How do you get a small helical protein to hold on to a site that mixes greasy patches, polar backbone and charge? That was the problem posed by the bacterial peptide methionine sulfoxide reductase MsrB, whose strands and loops offered aromatic rings, prolines, histidines and acidic residues.

Here was the target: MTAREGGNPMPDAPRTYPQPDDETLRRVLTPLQFAVTRENATEPPFRNPTHDERREGLYVDVATGEPLFSSRDQFDAGCGWPSFSRPLDPGAVREREDTSHGMARTEVRSRSGDNHLGHLFDDGPPDRGGLRYCINSAALRFIPREKLKEEGYGEYEDRFR

And here was the starting minibinder, 63 residues long: RRYERLLRWAKSLYEFYKKMADEGDEGAAELAEILRRYITEPEGQKVLGNMTEKEFLRRFAPP

The predicted pose of the binder on its target:
């Protein structure tokens, strides 16, 4: 559902996260961000900004701003990329079969933008559901909890109390 | 066979990480060198042969 015209966009309209076209994305995303989200590339291990992020906050789709993961669901998997035990909401991501590298894996894409995020594995912490969403930090933008309202994500502030 | 599958995965990921390493990424270079040893060196081949698929994926599978 889109915001209504007529002056003030109504706050009670559900927020939508339309995907910009690829020409626009090439201008606003870094080459790595574009390659990851649109061309299914993988960012380098161990040096991505999200891998070591320790602040509380929200991870949104880098292309659309759609909320995807919470820092509260992040954990250290001991691998070279950020890991989450679950998406922020079940409908925020989609799963797709992937046989690249000859491996049977589950690819994870964002719902609204159909952007490549990473892959889902069943080797996560048992006490948090056993799942590991292994995600490219280049597919995400981090919003610290203290900036949520300023960035238009005030409805998510209660997730961090 | 599990070993043959793991070896195919290792070869594919070696090329993947080697390309990143050639562009200067030290983390990818470390992964590529470990995979190279698994593919080509007898002690590395023993390690790979004793590895489960889940252990391999956890350590080497990219997002």
């Amino acid at each position: 559902m889109t915001a209504r015209e007529g002056g003030n966009p109504m706050p009670d309209a559900p927020r939508t996260y339309p995907q910009p076209d690829d020409e626009t994305l090439r201008r606003v995303l870094t080459p790595l961000q574009f390659a990851v989200t649109r061309e299914n590339a993988t960012e380098p291990p161990f040096r991505n900004p999200t891998h070591d992020e320790r602040r509380e906050g929200l991870y949104v789709d880098v292309a659309t701003g759609e909320p995807l993961f919470s820092s509260r669901d992040q954990f250290d998997a001991g691998c070279g990329w950020p890991s989450f035990s679950r998406p922020l909401d079940p409908g925020a991501v989609r799963e797709r079969e992937d046989t690249s590298h000859g491996m049977a894996r589950t690819e994870v894409r964002s719902r609204s933008g159909d952007n490549h995020l990473g892959h889902l594995f069943d080797d996560g912490p048992p006490d948090r559901g056993g799942l590991r969403y292994c995600i490219n930090s280049a597919a995400l933008r981090f919003i610290p909890r203290e900036k949520l309202k300023e960035e238009g994500y005030g409805e998510y502030e209660d997730r961090f109390r | 066979r599990r070993y043959e599958r793991l070896l195919r995965w290792a070869k594919s990921l070696y090329e993947f990480y080697k390309k990143m390493a050639d562009e200067g990424d030290e983390g990818a270079a470390e992964l590529a060198e470990i995979l190279r040893r698994y593919i080509t060196e007898p002690e590395g081949q023993k390690v790979l042969g004793n590895m489960t698929e889940k252990e391999f994926l956890r350590r080497f599978a990219p997002p």

Every structure and binding effect you will meet came from computation, with no laboratory measurement.

At the outset, the binder's first helix lay against target His101 and Met103 and reached to Thr42 and Pro44. Its fourth helix met target Phe121, Asp122 and Asp123, and its tail ended against target Trp81 and Cys134. Each design was made from, and compared with, the best so far, which I will call the parent sequence.

## Design 1: the tail

With p.Ala61Gly, predicted affinity fell. The binder's alanine had rested on target Phe121, whereas glycine only grazed it. Losing the methyl group probably cost packing and may have loosened the tail. The change was dropped.

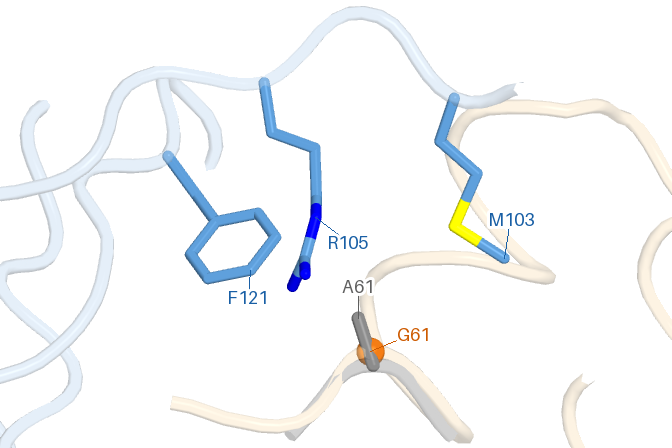
The p.Ala61Gly change, old side chain gray and new orange, with target Met103, Arg105 and Phe121 in blue. These views use one predicted model apiece and draw its polar contacts as dashes; some don't hold up in repeat predictions, and the text doesn't count them.

## Design 2: three scattered sites

The combination p.Trp9Ser + p.Asp25Leu + p.Pro63Tyr was predicted to bind far worse and was discarded. It replaced binder residues touching target Gly102 and Met103, Pro44, and the Trp81 pocket, respectively. No reliable bound arrangement emerged, so we cannot say which loss mattered.

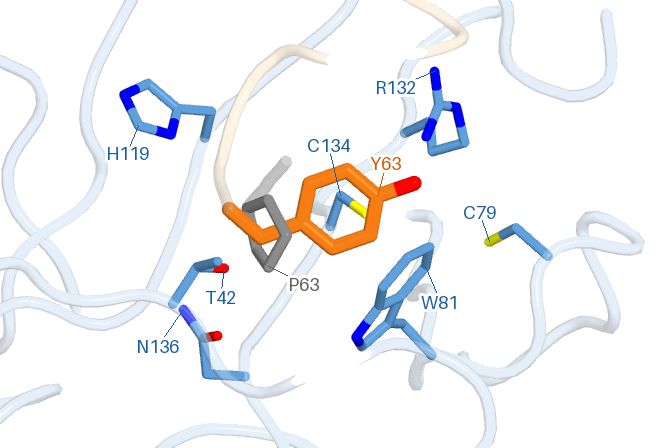
The p.Pro63Tyr change near target Thr42, Trp81, His119 and Cys134.

## Design 3: helix, loop and tail

For p.Ser12Thr + p.Asp25Asn + p.Ala61Gly, the predicted effect was negative, and the parent sequence stayed. Binder Asn25 gained a hydrogen bond to the backbone of target Pro45, but Thr12 lacked serine's bond to target His101. Gly61, already unfavorable alone, may have contributed too.

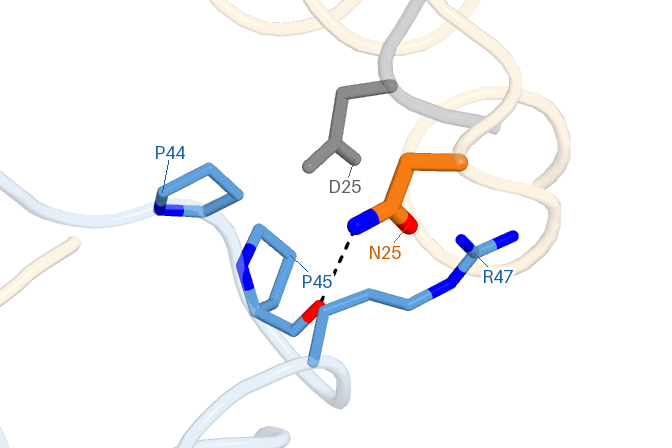
The p.Asp25Asn change beside target Pro44, Pro45 and Arg47.

## Design 4: position 20

Next came p.Met20Tyr, which was predicted to bind worse and was set aside. Methionine had packed against target Thr42 and Pro44. Tyrosine kept Pro44 and hydrogen-bonded to the Thr42 backbone, but binder Leu31 lost target Pro45. Perhaps the rigid ring fitted less comfortably than a flexible chain.

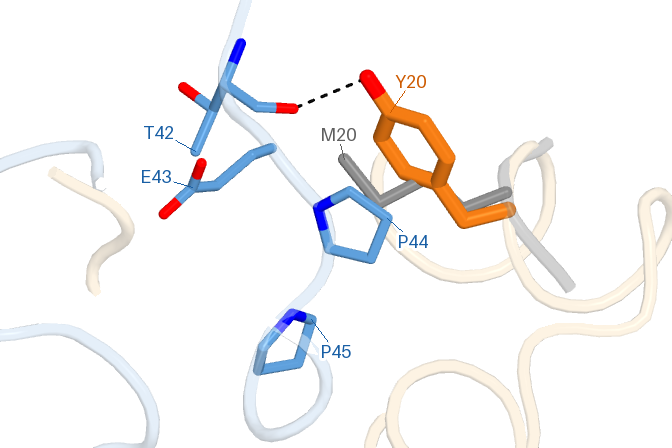
The p.Met20Tyr change with target Thr42, Glu43, Pro44 and Pro45.

## Design 5: the C-terminus

With p.Pro63Ala, predicted affinity rose. Alanine gave up some of proline's packing but still touched target Trp81 and Cys134, and its backbone now hydrogen-bonded to target His119 as well as Thr42. Removing the ring plausibly let the terminus settle among these polar partners. Ala63 entered the parent sequence.

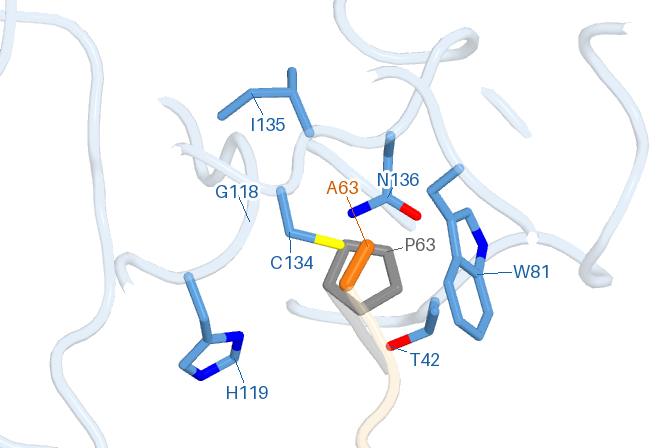
The p.Pro63Ala change among target Thr42, Trp81, His119 and Cys134.

## Design 6: the second helix

The change p.Ala28Ile had a negative predicted effect and was not kept. Alanine had touched target Pro45, and isoleucine reached Pro44 too, but binder Tyr17 came away from target Trp81. The added bulk may have shifted the neighboring helix.

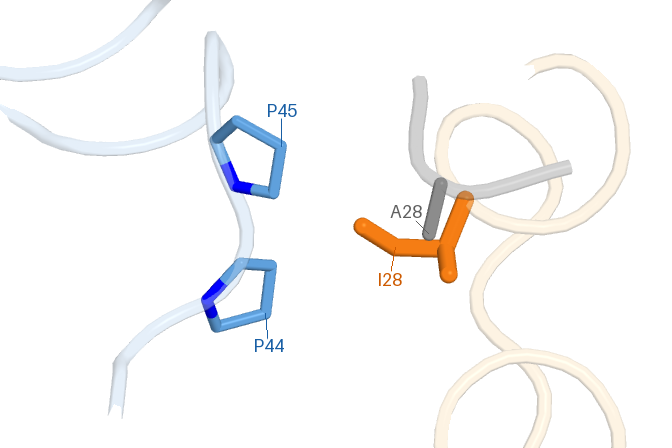
The p.Ala28Ile change beside target Pro44 and Pro45.

## Design 7: first helix and terminus

With p.Leu13Phe + p.Met20Ala + p.Ala63Pro, predicted affinity fell sharply, and the parent sequence stood. This design enlarged a residue facing target His101 and Met103, shortened one on target Pro44, and restored the terminal proline. The binder could not be placed with confidence, leaving the individual effects unresolved.

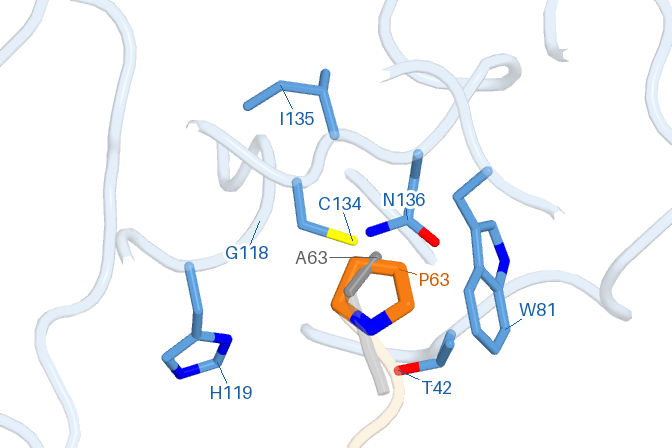
The p.Ala63Pro change with target Thr42, Trp81, His119 and Cys134.

## Design 8: first and fourth helices

The design carrying p.Leu13Ile + p.Phe16Leu + p.Arg58Asp was predicted to bind much worse and was rejected. Binder Ile13 kept leucine's partners, while Leu16 lost phenylalanine's steady hold on target Thr42 and His101. At position 58, a salt bridge to target Asp123 became a meeting of negative charges. Repulsion was a likely contributor, though it was not tested alone.

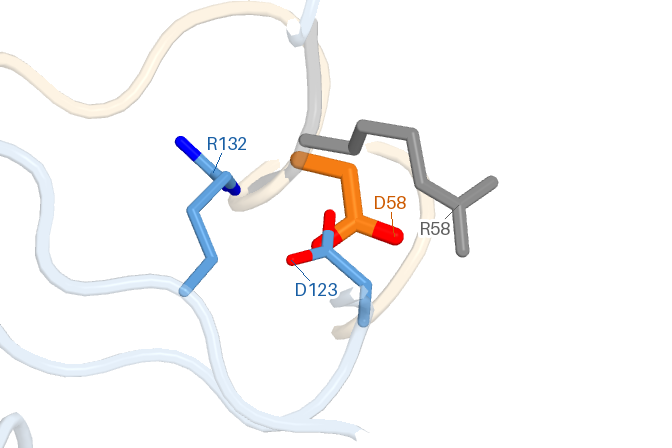
The p.Arg58Asp change near target Asp123 and Arg132.

## Design 9: position 57

For p.Leu57Lys, the predicted effect was positive. Like leucine, lysine lay against target Met103 and Phe121, but it also hydrogen-bonded to the backbone of target Ala104. Remember that lysine is a hydrocarbon stalk with a charged tip, and both parts apparently found a use here. Lys57 joined Ala63 in the parent sequence.

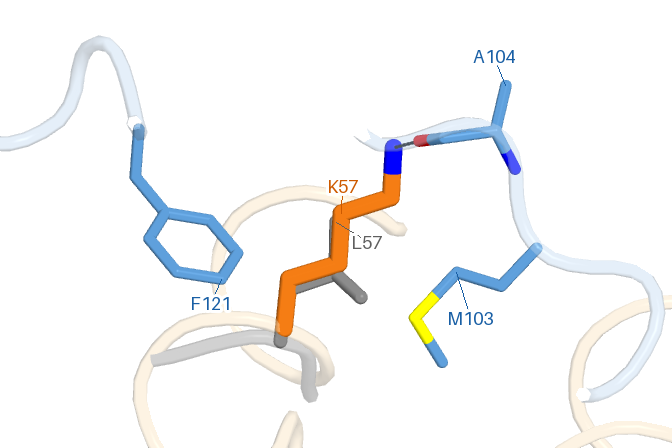
The p.Leu57Lys change with target Met103, Ala104 and Phe121.

## Design 10: along the first helix

Under p.Phe16Ile + p.Tyr17Ala + p.Met20Ile, predicted affinity fell steeply, so nothing was carried forward. The old side chains had together covered target Thr42, Pro44, Trp81 and His101. Reshaping that whole face may have removed too much packing, but there was no trustworthy bound structure to confirm it.

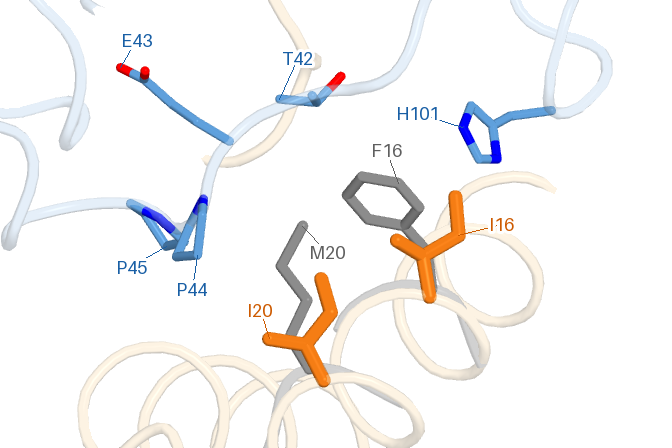
The p.Met20Ile and p.Phe16Ile changes, laid onto the earlier design's pose, near target Thr42, Pro44 and His101.

## Design 11: position 63

With p.Ala63Leu, the binder was predicted to bind far worse, and alanine stayed. Leucine actually touched more of the pocket and added a backbone hydrogen bond to target His116. Elsewhere, however, binder Tyr17 lost target Trp81, and binder Ala28 lost target Pro45. Filling this pocket may have unseated other parts of the interface.

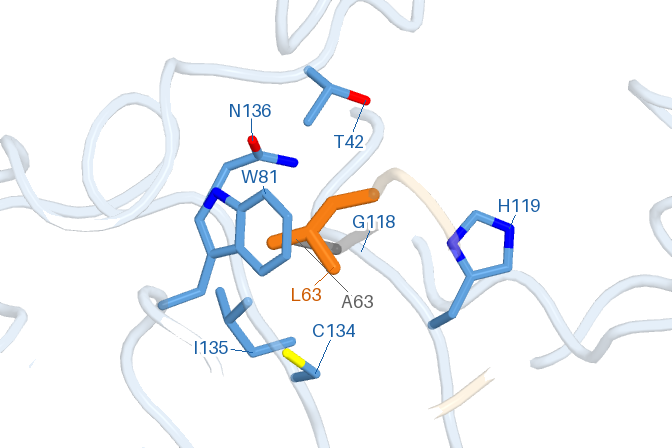
The p.Ala63Leu change among target Thr42, Trp81, Cys134, Ile135 and Asn136.

## Design 12: a ring in the tail

The predicted effect of p.Ala61Trp was strongly negative, and it was discarded. Tryptophan reached beyond target Phe121 to Met103 and Arg105. Meanwhile binder Trp9 lost its packing on Met103, and binder Ser12 moved its hydrogen bond from the side chain of target His101 to its backbone. The large ring seemed to disturb the first helix's seating.

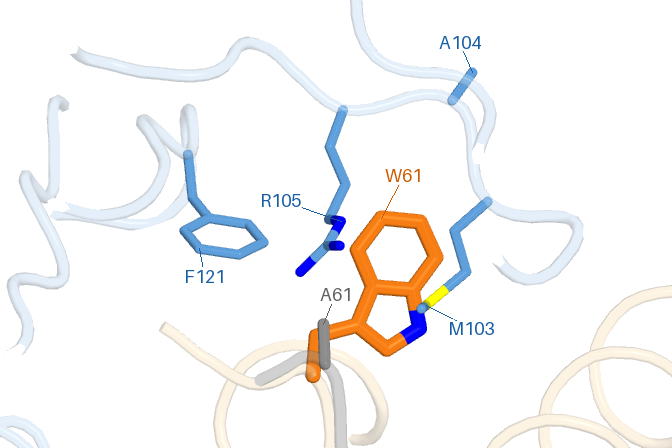
The p.Ala61Trp change beside target Met103, Ala104, Arg105 and Phe121.

## Design 13: a branched chain in the tail

Then came p.Ala61Leu, with a large fall in predicted affinity. Leucine also added target Met103 and Arg105 to alanine's Phe121 contact, but binder Lys54 lost its salt bridge to target Asp122, and binder Ala28 left target Pro45. Taken with glycine and tryptophan, this suggested a space suited to a methyl group. Ala61 remained.

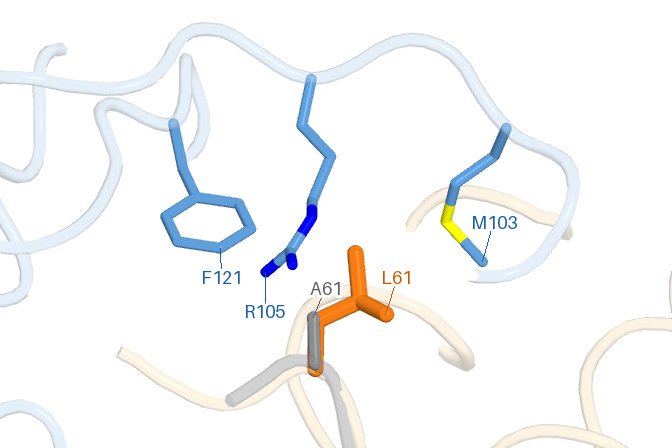
The p.Ala61Leu change near target Met103, Arg105 and Phe121.

## Design 14: three aromatic residues

With p.Trp9Tyr + p.Tyr17Phe + p.Asp25Tyr, predicted affinity was essentially unchanged. Binder Tyr9 packed against target Gly102 and Met103 without tryptophan's hydrogen bond, Phe17 touched target Pro45 as well as Trp81, and Tyr25 stayed on target Pro44. Gains and losses may have cancelled, or all been small. The parent sequence was retained.

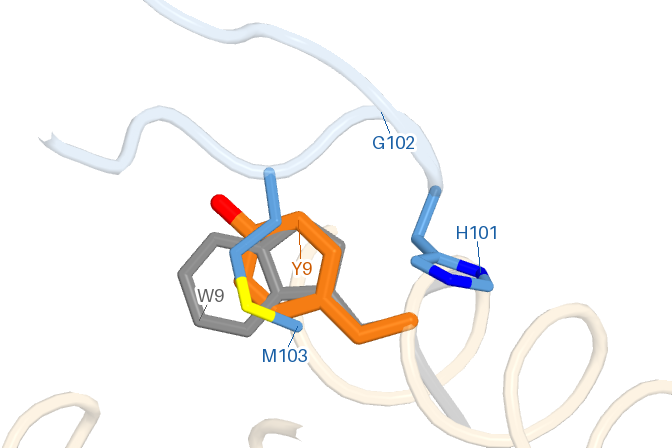
The p.Trp9Tyr change with target His101, Gly102 and Met103.

## Design 15: across the interface

The combination p.Phe16Leu + p.Asp25Ser + p.Arg58His was predicted to bind better. Binder Leu16 kept target His101 but lost Thr42, and Ser25 only brushed target Pro44, where aspartate had packed. Binder Arg58 had bonded to the backbone of target Asp123 while lying near positive target Arg132; histidine bonded to the Asp123 side chain instead.

A mostly neutral histidine could have eased repulsion, although no single change can take the credit. All three entered the parent sequence.

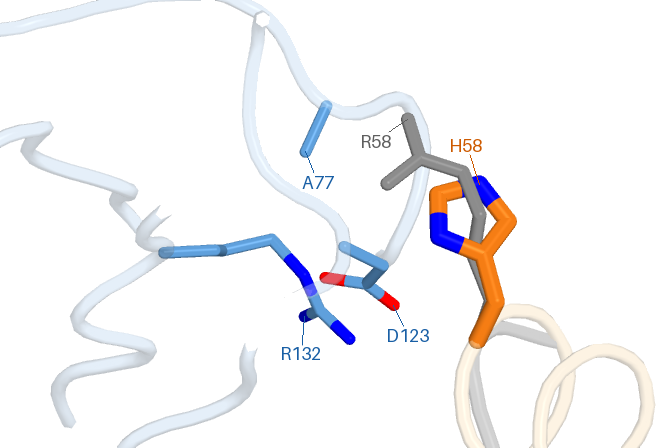
The p.Arg58His change near target Ala77, Asp123 and Arg132.

## Design 16: a methyl group at position 20

After p.Met20Ala, predicted affinity fell a long way, so methionine was kept. Alanine still touched target Pro44 but no longer reached Thr42, and binder Leu16 and Lys57 lost target His101 and Phe121, respectively. Since tyrosine had also fared worse, the position seemed to need both reach and flexibility.

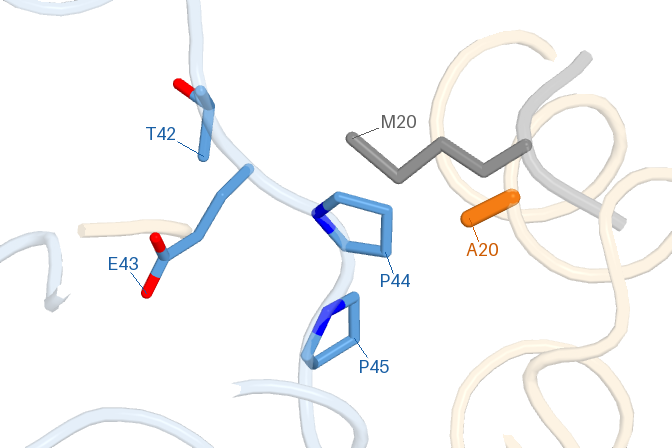
The p.Met20Ala change beside target Thr42, Glu43, Pro44 and Pro45.

## Design 17: three reversions

For p.Lys57Leu + p.His58Arg + p.Ala63Pro, the predicted effect was negative, and the parent sequence held. Binder Leu57 lost target Phe121 and the bond to Ala104, while Pro63 kept its backbone bond to target His119 but not Thr42. Arg58 formed a salt bridge with target Asp123, which apparently did not compensate. The result agreed with the earlier single changes at 57 and 63.

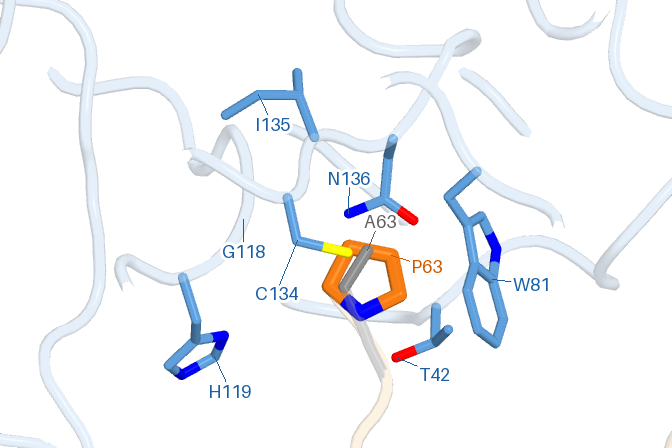
The p.Ala63Pro change among target Thr42, Trp81, His119, Cys134 and Asn136.

## What the predictions favored

The best overall was design 15, predicted to bind far better than the start and with a confidently modelled interface. It carried p.Phe16Leu + p.Asp25Ser + p.Leu57Lys + p.Arg58His + p.Pro63Ala.

Its sequence was: RRYERLLRWAKSLYELYKKMADEGSEGAAELAEILRRYITEPEGQKVLGNMTEKEFKHRFAPA

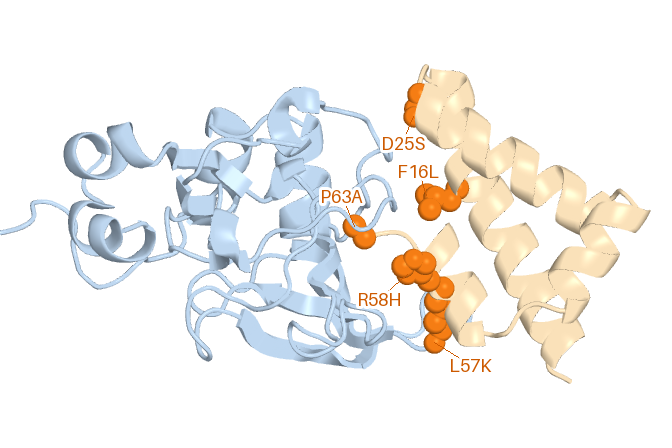
The whole final complex, with the target pale blue, the binder pale orange and side chains that differ from the start as orange spheres.

So what did this target want? In the binder's tail, the predictions favored alanine at 61, against target Phe121, and alanine at 63, beside target Trp81 and Cys134 with its backbone bonded to Thr42 and His119. They favored flexible methionine at 20, across target Thr42 and Pro44, and lysine at 57, which combined packing on target Met103 and Phe121 with a bond to the Ala104 backbone.

The evidence was less direct elsewhere, because changes came in groups. Binder position 58, near target Asp123 and Arg132, appeared to suit a largely uncharged hydrogen-bonding residue. In the first helix, the favored design kept aromatic residues at 9 and 17, against target Met103 and Trp81, with a serine and leucines around target His101.

The predictions argued against glycine or bulk at 61, proline or leucine at 63, isoleucine at 28, a stub or a ring at 20, and probably an acid at 58. Above all, they cautioned against enlarging a side chain just to touch more of the target, since local gains repeatedly came with losses elsewhere.